# A nanobody against Photobacterium lysyl-tRNA synthetase

Target sequence, possibly a single domain of the enzyme: MKLSQLKHWLKSSEGQIPKCVLTSYAGQSDYLMEIEYKHQLAPLKNEQDEMLYFQSIEQVKSLLRPLGITSVVLRIIDPYDEFSPDGQLSTCREDMIISL

Starting nanobody, 126 residues: QVQLVESGGGPVEAGGSLRLSCAASGRINDNYNLAWFRQAPGKEREFLSVLSLSSGSTSIADSVKGRFTMSRDPAKITVYLQMNGLKPEDTAVYYCAAARLYYDGGDSGTLKVHDWGQGTQVTVSS

Predicted structure:
């Protein structure tokens, strides 16, 4: 979904707030935003269909609050954990809701 | 981290051609852009081209448009810089870079480099 299309959609949509998911790897400050569209997550892109990343939650707030979005799911992915509770290497995913 | 290894540099006569390669590995995925830069002696690094791994689209700096072309191997994460009509002023160290496009308050975003290759020397003799 292009950023300009998201802005237009939310201006014309009455009372429907899409689910937004921010995905980041543990220990990194880079966030990929995905927007729920027709029951599927679509990544946020520019006009050239290039993925847009965010460098902070504050940048995300500055975009989404004026569009009427007040919460997001933050998904943190740890693709490698040498020290797990059972002593085995695993990939972990944690989801949390963040108020904007 | 993304590891980047450039190859294909070397001496070439003016008017000649070279093809540079950059093999990417490590924590790289289709959400990265791969880019070429160069640095001539005593000058700052100059952007040359960028390819989106997700869309396959490319962009070329005006200074080399019509002479340089960027492409990707469809089977692996390797990008190429085809350089034609080489001139002595093209003499530089050529760098591959892994970059991402960041929201900057506008709709287009800003490209920022995360990882650099070690570079490959291109020397164009007159």
């Amino acid at each position: 979904m292009k950023l300009s299309q998201l802005k237009h959609w939310l201006k014309s949509s009455e009372g429907q707030i899409p689910k937004c998911v921010l995905t980041s790897y543990a220990g990194q400050s880079d966030y990929l935003m995905e927007i729920e569209y027709k029951h599927q997550l679509a990544p946020l892109k520019n006009e050239q269909d290039e993925m847009l990343y965010f460098q902070s939650i504050e940048q995300v707030k500055s975009l989404l609050r004026p569009l009427g979005i007040t919460s997001v799911v933050l998904r943190i992915i740890d693709p490698y954990d040498e020290f797990s509770p059972d002593g085995q290497l695993s990939t972990c995913r944690e989801d949390m809701i963040i108020s904007l | 981290q993304v590891q980047l290894v450039e190859s294909g540099g070397g001496p070439v006569e003016a008017g000649g051609s070279l093809r540079l390669s950059c093999a990417a590995s490590g924590r790289i995925n289709d959400n990265y852009n791969l880019a070429w830069f160069r640095q001539a002696p005593g000058k700052e690094r100059e952007f040359l081209s960028v390819l989106s791994l997700s869309s396959g689209s490319t962009s070329i700096a005006d200074s080399v448009k019509g002479r340089f072309t960027m492409s990707r191997d469809p089977a692996k994460i390797t990008v190429y810089l085809q350089m034609n009509g080489l001139k002595p002023e093209d003499t530089a160290v050529y760098y591959c870079a892994a970059a991402r496009l960041y929201y900057d308050g506008g709709d287009s975003g800003t490209l920022k480099v995360h990882d650099w290759g070690q570079g490959t020397q291109v020397t164009v003799s007159s």

The site centred on the target's L52–F54 strand, along with the preceding loop, D30, and helix residues such as L3, K7, Q59 and L63. The nanobody met it mainly through CDR3. Numbering is sequential along each chain, with no antibody scheme.

Every structure and binding effect here was computed, not measured. A script chose the swaps, all in the nanobody, and each design was compared with its parent, the best design up to that point.

## CDR3 along the strand and helices

The first design combined S52V and Y103V. S52, in CDR2, had grazed target E50. Y103, in CDR3, had rested against target L3, F54 and L63, with backbone hydrogen bonds to Y53 and Q59. Predicted binding diminished. V103 kept only target Y53 and F54, V52 found no lasting partner, and binder L101 left target N46. Valine was probably too short to span the hydrophobic patch, though S52V may have contributed.

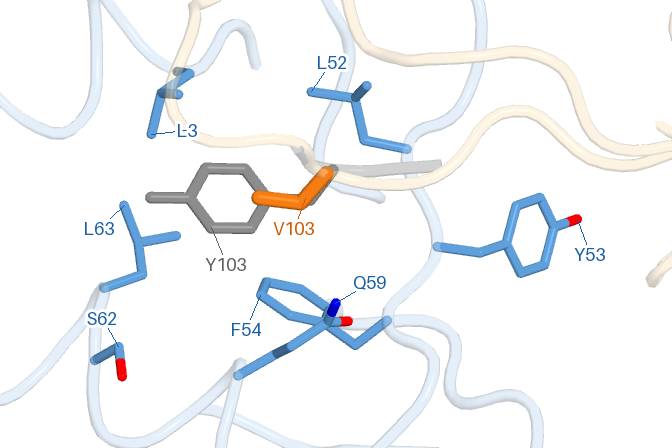
Y103V near target L3, F54 and L63, with the old side chain gray, the new one orange and target residues blue. Throughout, dashed lines are the polar contacts of just the one model drawn; the description keeps to bonds found in a majority of the models.

D107F replaced a CDR3 aspartate that had formed a salt bridge with target K7. Neither variant nor parent came out as the better predicted binder. The ring lay against target L3, S4 and K7, so added surface contact may have offset the lost charge pair.

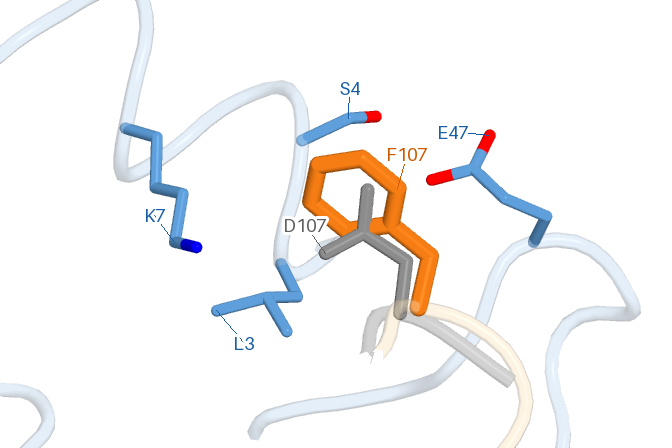
D107F beside target L3, S4 and K7.

R100K and G106Q came together in CDR3. R100 had paired with target D30 and leaned on Y53, while G106 had skimmed target L3. The modelled grip was about as firm as the parent's. K100 preserved arginine's contacts and hydrogen-bonded to target Q28, Q106 engaged nothing consistently, and binder D107 reached target L3. Lysine apparently did much the same job as arginine.

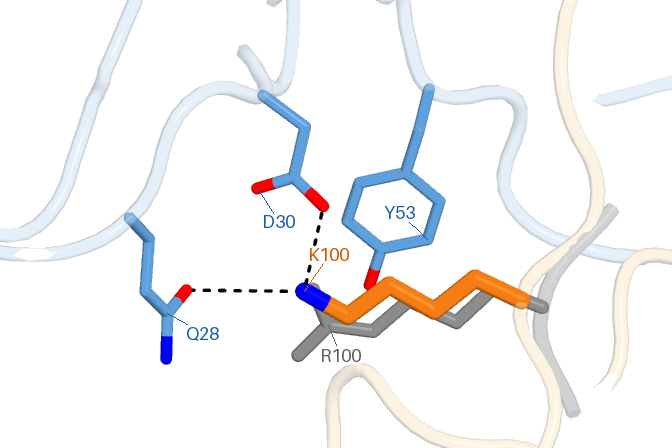
R100K with target Q28, D30 and Y53.

Next were N31R and Y103E. N31, in CDR1, had rested on and hydrogen-bonded to target Y53, and Y103 had covered the target's L3/F54/L63 patch. This variant was predicted to bind far less tightly, and could not be placed reliably on the target. Burying a carboxylate among hydrophobic residues is usually costly, but the long arginine could also have been responsible.

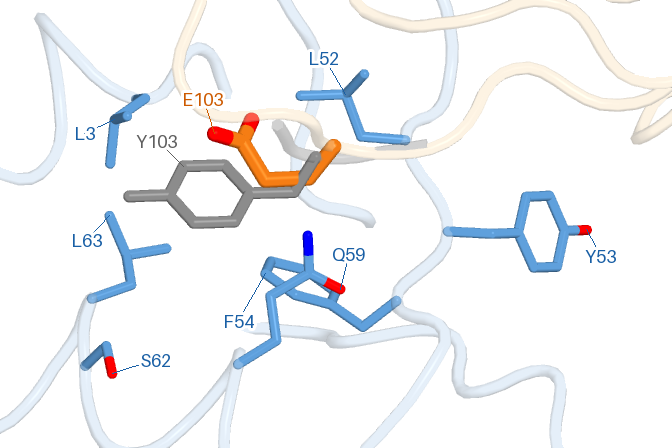
Y103E among target L3, F54, Q59 and L63.

R27H was paired with Y103L. R27, in CDR1, had only brushed target Q28, while Y103 had occupied that same patch. The pair appeared strongly detrimental to computed binding, again leaving no trustworthy model of the complex. Given how little R27 touched, suspicion fell on losing the ring at 103.

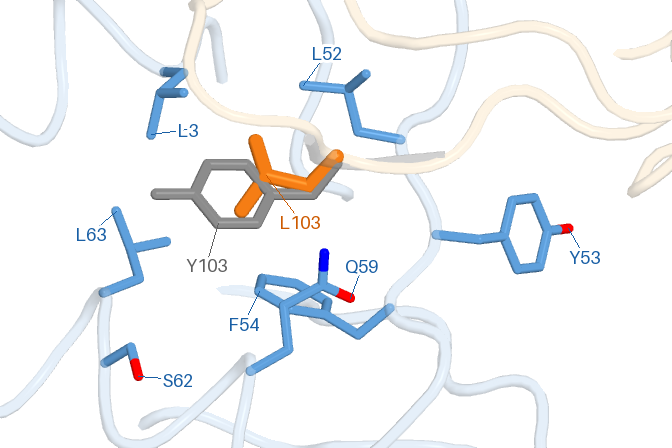
Y103L among target L3, F54, Q59 and L63.

Y102L changed the neighbouring tyrosine, which had hydrogen-bonded to target D30 and lain against D30, Y53, F54 and Q55. The swap reduced predicted affinity. Leucine retained only target Y53 and Q55, and new hydrogen bonds from binder R27 to target A26's backbone and binder R100 to target Q28 did not compensate. This partly polar spot seemed to suit a ring tipped with a hydroxyl.

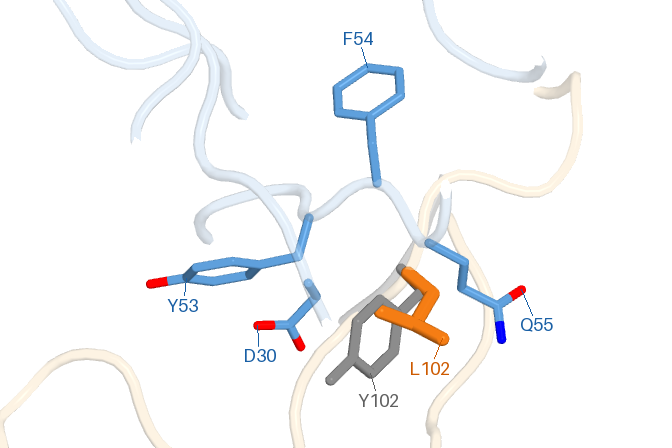
Y102L beside target D30, Y53, F54 and Q55.

## CDR2, CDR3 and the approach to the strand

S54D was combined with R100K. S54, in CDR2, had lightly touched target M51, and R100 had contacted target D30 and Y53. Predicted binding was enhanced, making this the parent. D54 formed a salt bridge with target K45 and settled against M51, while K100 kept arginine's partners. The new charge pair was a plausible cause, though neither swap was tested alone.

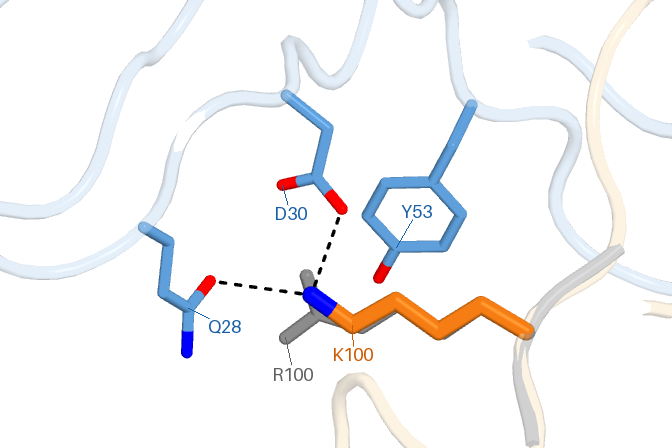
R100K with target Q28, D30 and Y53.

D54S, which undid that aspartate and its contacts with target K45 and M51, came with L101Y. In CDR3, L101 had sat against target N46, E50 and L52, its backbone bonded to Y53's. The variant was the better predicted binder and became the parent. Y101 kept the backbone pairing and hydrogen-bonded to target E50. Binder Y103 added target L52, and binder D107 added target S4 and a backbone bond to E47. A polar partner for E50 and a better-seated loop may have outweighed the lost salt bridge.

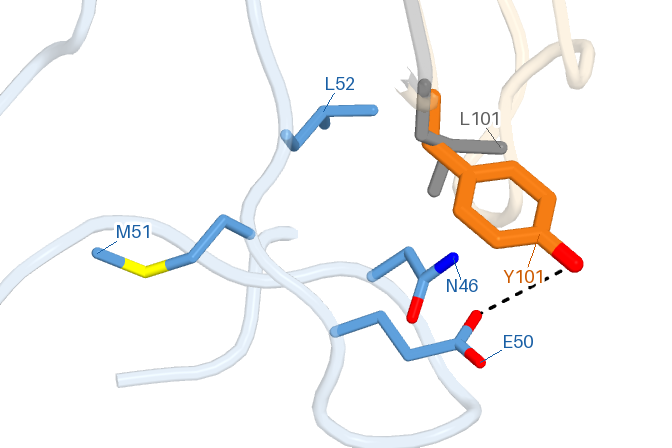
L101Y near target N46, E50, M51 and L52.

K100R and G109P followed. K100 had engaged target D30 and Y53, and G109, in CDR3, had grazed target L52. The modelled grip was much weaker. R100 kept lysine's partners and P109 pressed against target N46 and L52, but binder Y103 stopped nestling against target Q59, and D107 lost its recent gains. Since arginine had served at 100 before, the likelier cause was proline restricting a backbone that needed glycine's freedom.

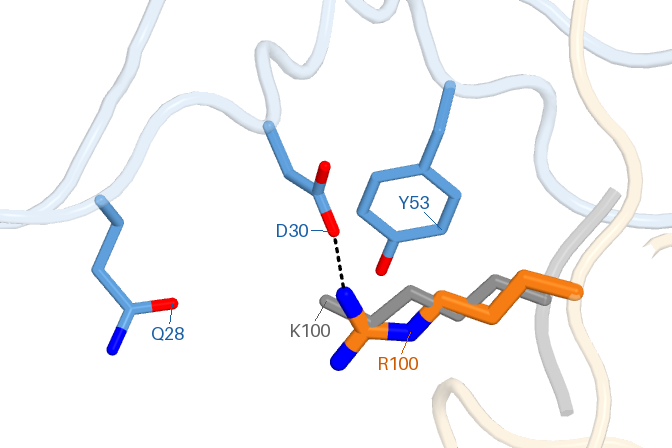
K100R with target Q28, D30 and Y53.

G106S added a small side chain where glycine had skimmed target L3. The variant was predicted to bind about as tightly as its parent. Serine's contact was equally marginal, suggesting it had little to offer the target.

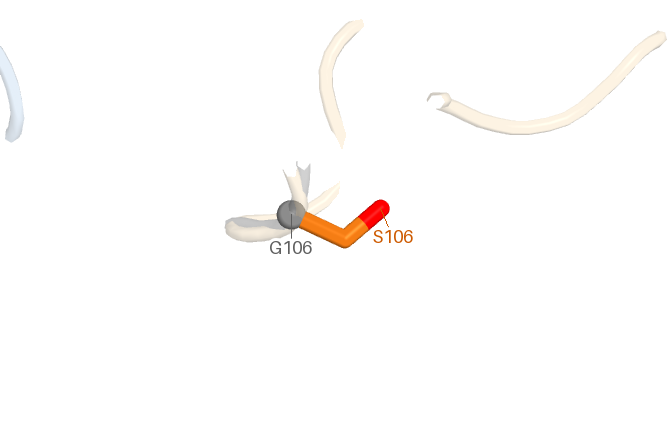
G106S, with no target residue near enough to draw.

## Around target Y53 and the edges of the site

K100L removed the charge that had paired with target D30, at a position that also leaned on target Y53. It appeared beneficial to predicted binding and was carried forward. Leucine kept only the Y53 contact. Binder N31 gained target M51 but lost a backbone hydrogen bond to Y53, and binder S52 replaced Y101 as a hydrogen-bonding partner of target E50. Arginine, lysine and leucine all met Y53, so nonpolar contact with that ring probably mattered more than the salt bridge.

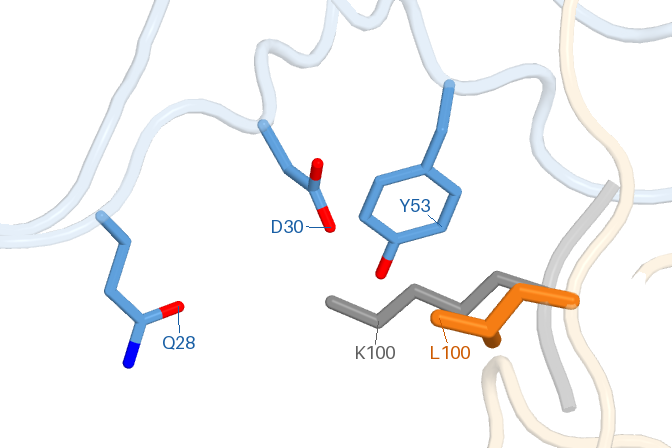
K100L with target Q28, D30 and Y53.

G106S was tried on this new parent, whose glycine still lay at the fringe of target L3. The swap was neutral for computed affinity. Serine again made only glancing contact, presumably too little to matter.

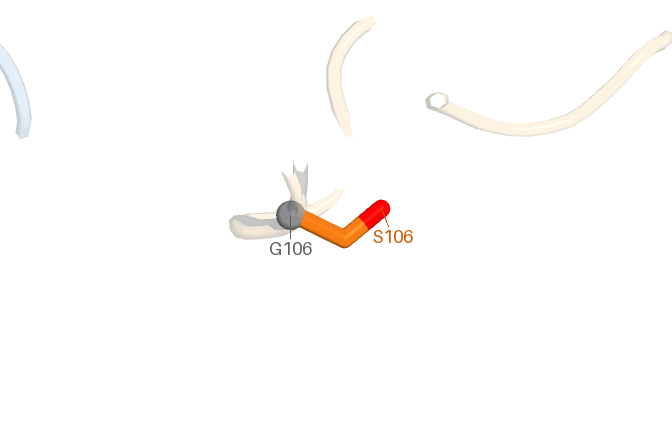
G106S, without any target residue in drawing range.

N31F and N33S both altered CDR1. N31 had touched target M51 and Y53, hydrogen-bonding to the latter, and N33 had hydrogen-bonded to target E50. Predicted binding fell sharply. F31 still lay against both residues but made no hydrogen bond, and S33 had no stable contact. Losing these polar links probably hurt, although the blame could not be divided between the swaps.

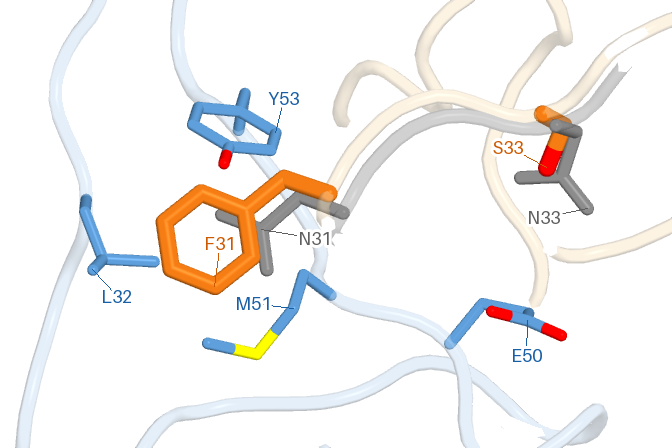
N31F and N33S near target L32, E50, M51 and Y53.

R27W put a large ring where arginine had brushed target Q28. The prediction favored neither variant nor parent. Tryptophan found no persistent partner, consistent with a position outside the working interface.

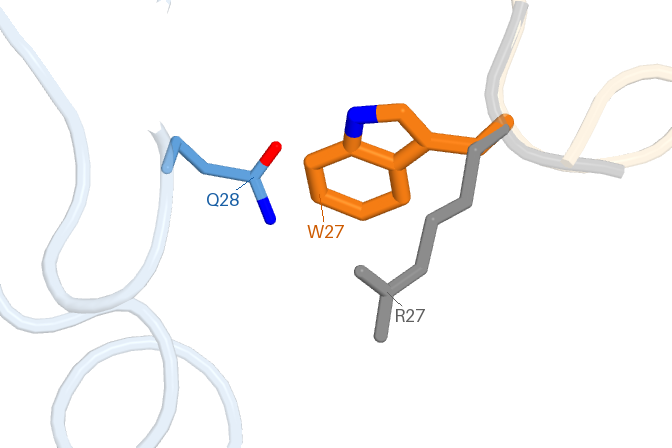
R27W near target Q28.

## The acidic loop and the hydrophobic patch

N33R came with Y103W. N33 had hydrogen-bonded to target E50, and Y103 had nestled among target L3, L52, F54, Q59 and L63. The resulting binder gripped less firmly in the model. R33 formed a salt bridge with target E50, and binder H114 hydrogen-bonded to target D30. W103 kept the backbone bonds and reached target S62, but lost L3. The larger ring may have fitted less well, or arginine may have crowded its surroundings. The contacts did not settle it.

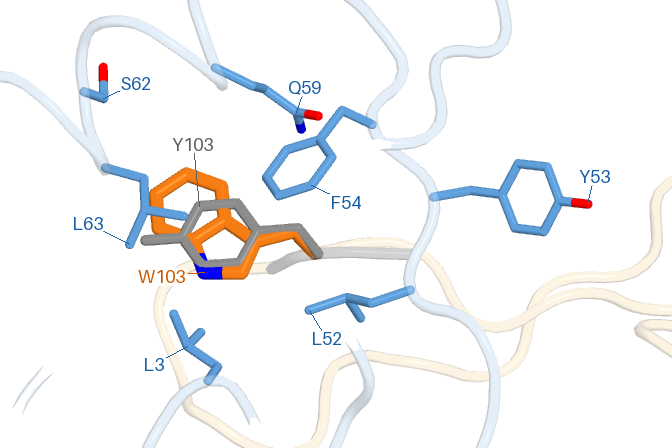
Y103W among target L3, L52, F54, Q59, S62 and L63.

Y101R replaced a tyrosine that had rested on target E50 and paired its backbone with Y53. The variant was predicted to bind more tightly and became the parent. R101 kept the pairing and formed a salt bridge with target E50. Binder N33 and S52 closed against E50 too, S52 giving up its hydrogen bond, and binder S54 met target M51, while D107 eased off target E47. A positive charge likely complemented this acidic loop better than leucine or tyrosine had.

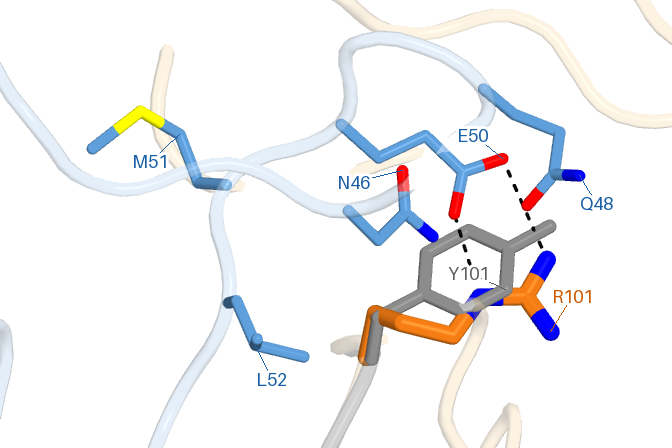
Y101R near target N46, Q48, E50 and L52.

S55H changed a CDR2 serine that had touched target D49 and hydrogen-bonded to its backbone. It appeared detrimental to predicted binding. Histidine kept those contacts and added a bond to target Q48's backbone. Binder N33 regained a hydrogen bond to target E50, but the close fit of N33, S52 and S54 against target E50 and M51 was lost. The bulkier ring may have propped the surfaces apart.

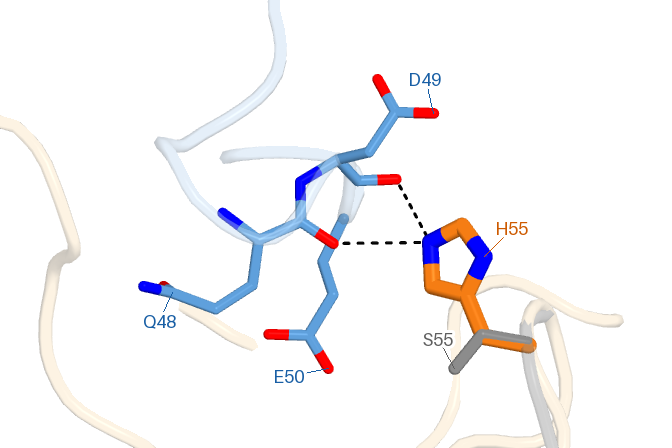
S55H beside target Q48, D49 and E50, with the old binder superposed on the new pose.

G106W placed the largest side chain where glycine had skimmed target L3. Predicted affinity dropped steeply, and no dependable binding arrangement emerged. Serine and glutamine had been tolerated here, so the rigid bulk of tryptophan, more than the loss of glycine, was the probable trouble.

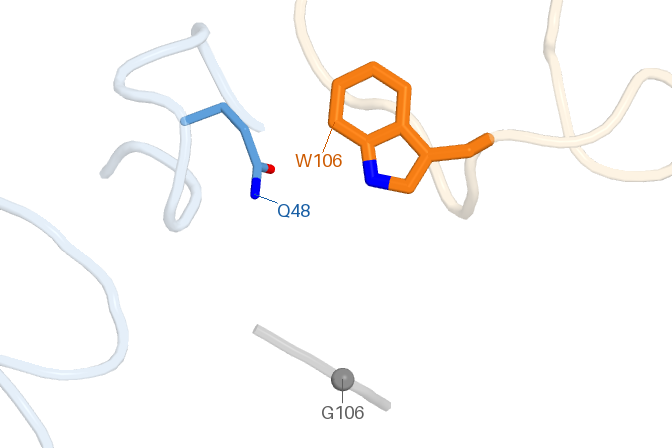
G106W near target Q48, with the variant overlaid on the parent's pose.

Y103L was tried alone, replacing the tyrosine set among target L3, L52, F54, Q59 and L63. Predicted binding was greatly diminished, with no credible placement on the target. This isolated the swap suspected earlier and suggested that hydrophobicity could not replace tyrosine's shape and reach. The contacts did not explain why the smaller valine had fared less badly in its design.

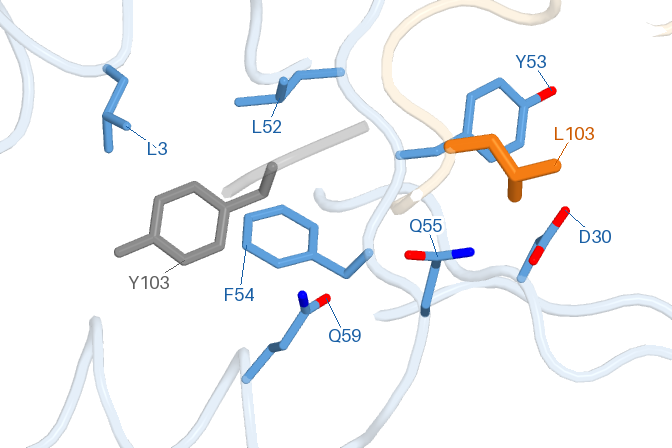
Y103L near target L3, L52, Y53, F54 and Q59, with the variant overlaid on the parent's pose.

## What the target wants from a binder

The best design was the Y101R variant, which differed from the start only by R100L and L101R. It was predicted to bind far better than the starting nanobody, with a confidently modelled interface.

Its sequence: QVQLVESGGGPVEAGGSLRLSCAASGRINDNYNLAWFRQAPGKEREFLSVLSLSSGSTSIADSVKGRFTMSRDPAKITVYLQMNGLKPEDTAVYYCAAALRYYDGGDSGTLKVHDWGQGTQVTVSS

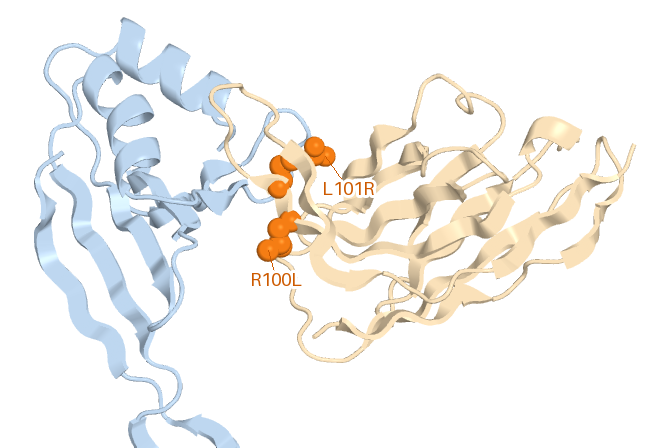
The final complex, with the target pale blue, the binder pale orange and side chains that differ from the start as orange spheres.

The predictions favored a CDR3 whose backbone paired with target Y53 at binder positions 101 and 103. Leucine suited 100, against the Y53 ring, and arginine suited 101, opposite target E50. Tyrosine was preferred at 102, where it hydrogen-bonded to target D30, and especially at 103, where it filled the patch around target L3, L52, F54 and L63.

Around that core, the models favored keeping small polar residues: asparagines at binder 31 and 33, facing target Y53 and E50, and serine at 55, beside target D49. Binder 27 and 107 tolerated the aromatic swaps tried alone, without benefit.

The predictions argued against leucine at 102 or 103, histidine at 55 and tryptophan at 106. Proline at 109 and the other replacements at 31, 33 and 103 also looked unfavorable, though only paired swaps supported that. Charge pairs had to be judged individually, since predicted binding improved both on adding one from 101 to target E50 and on removing the one from 100 to target D30.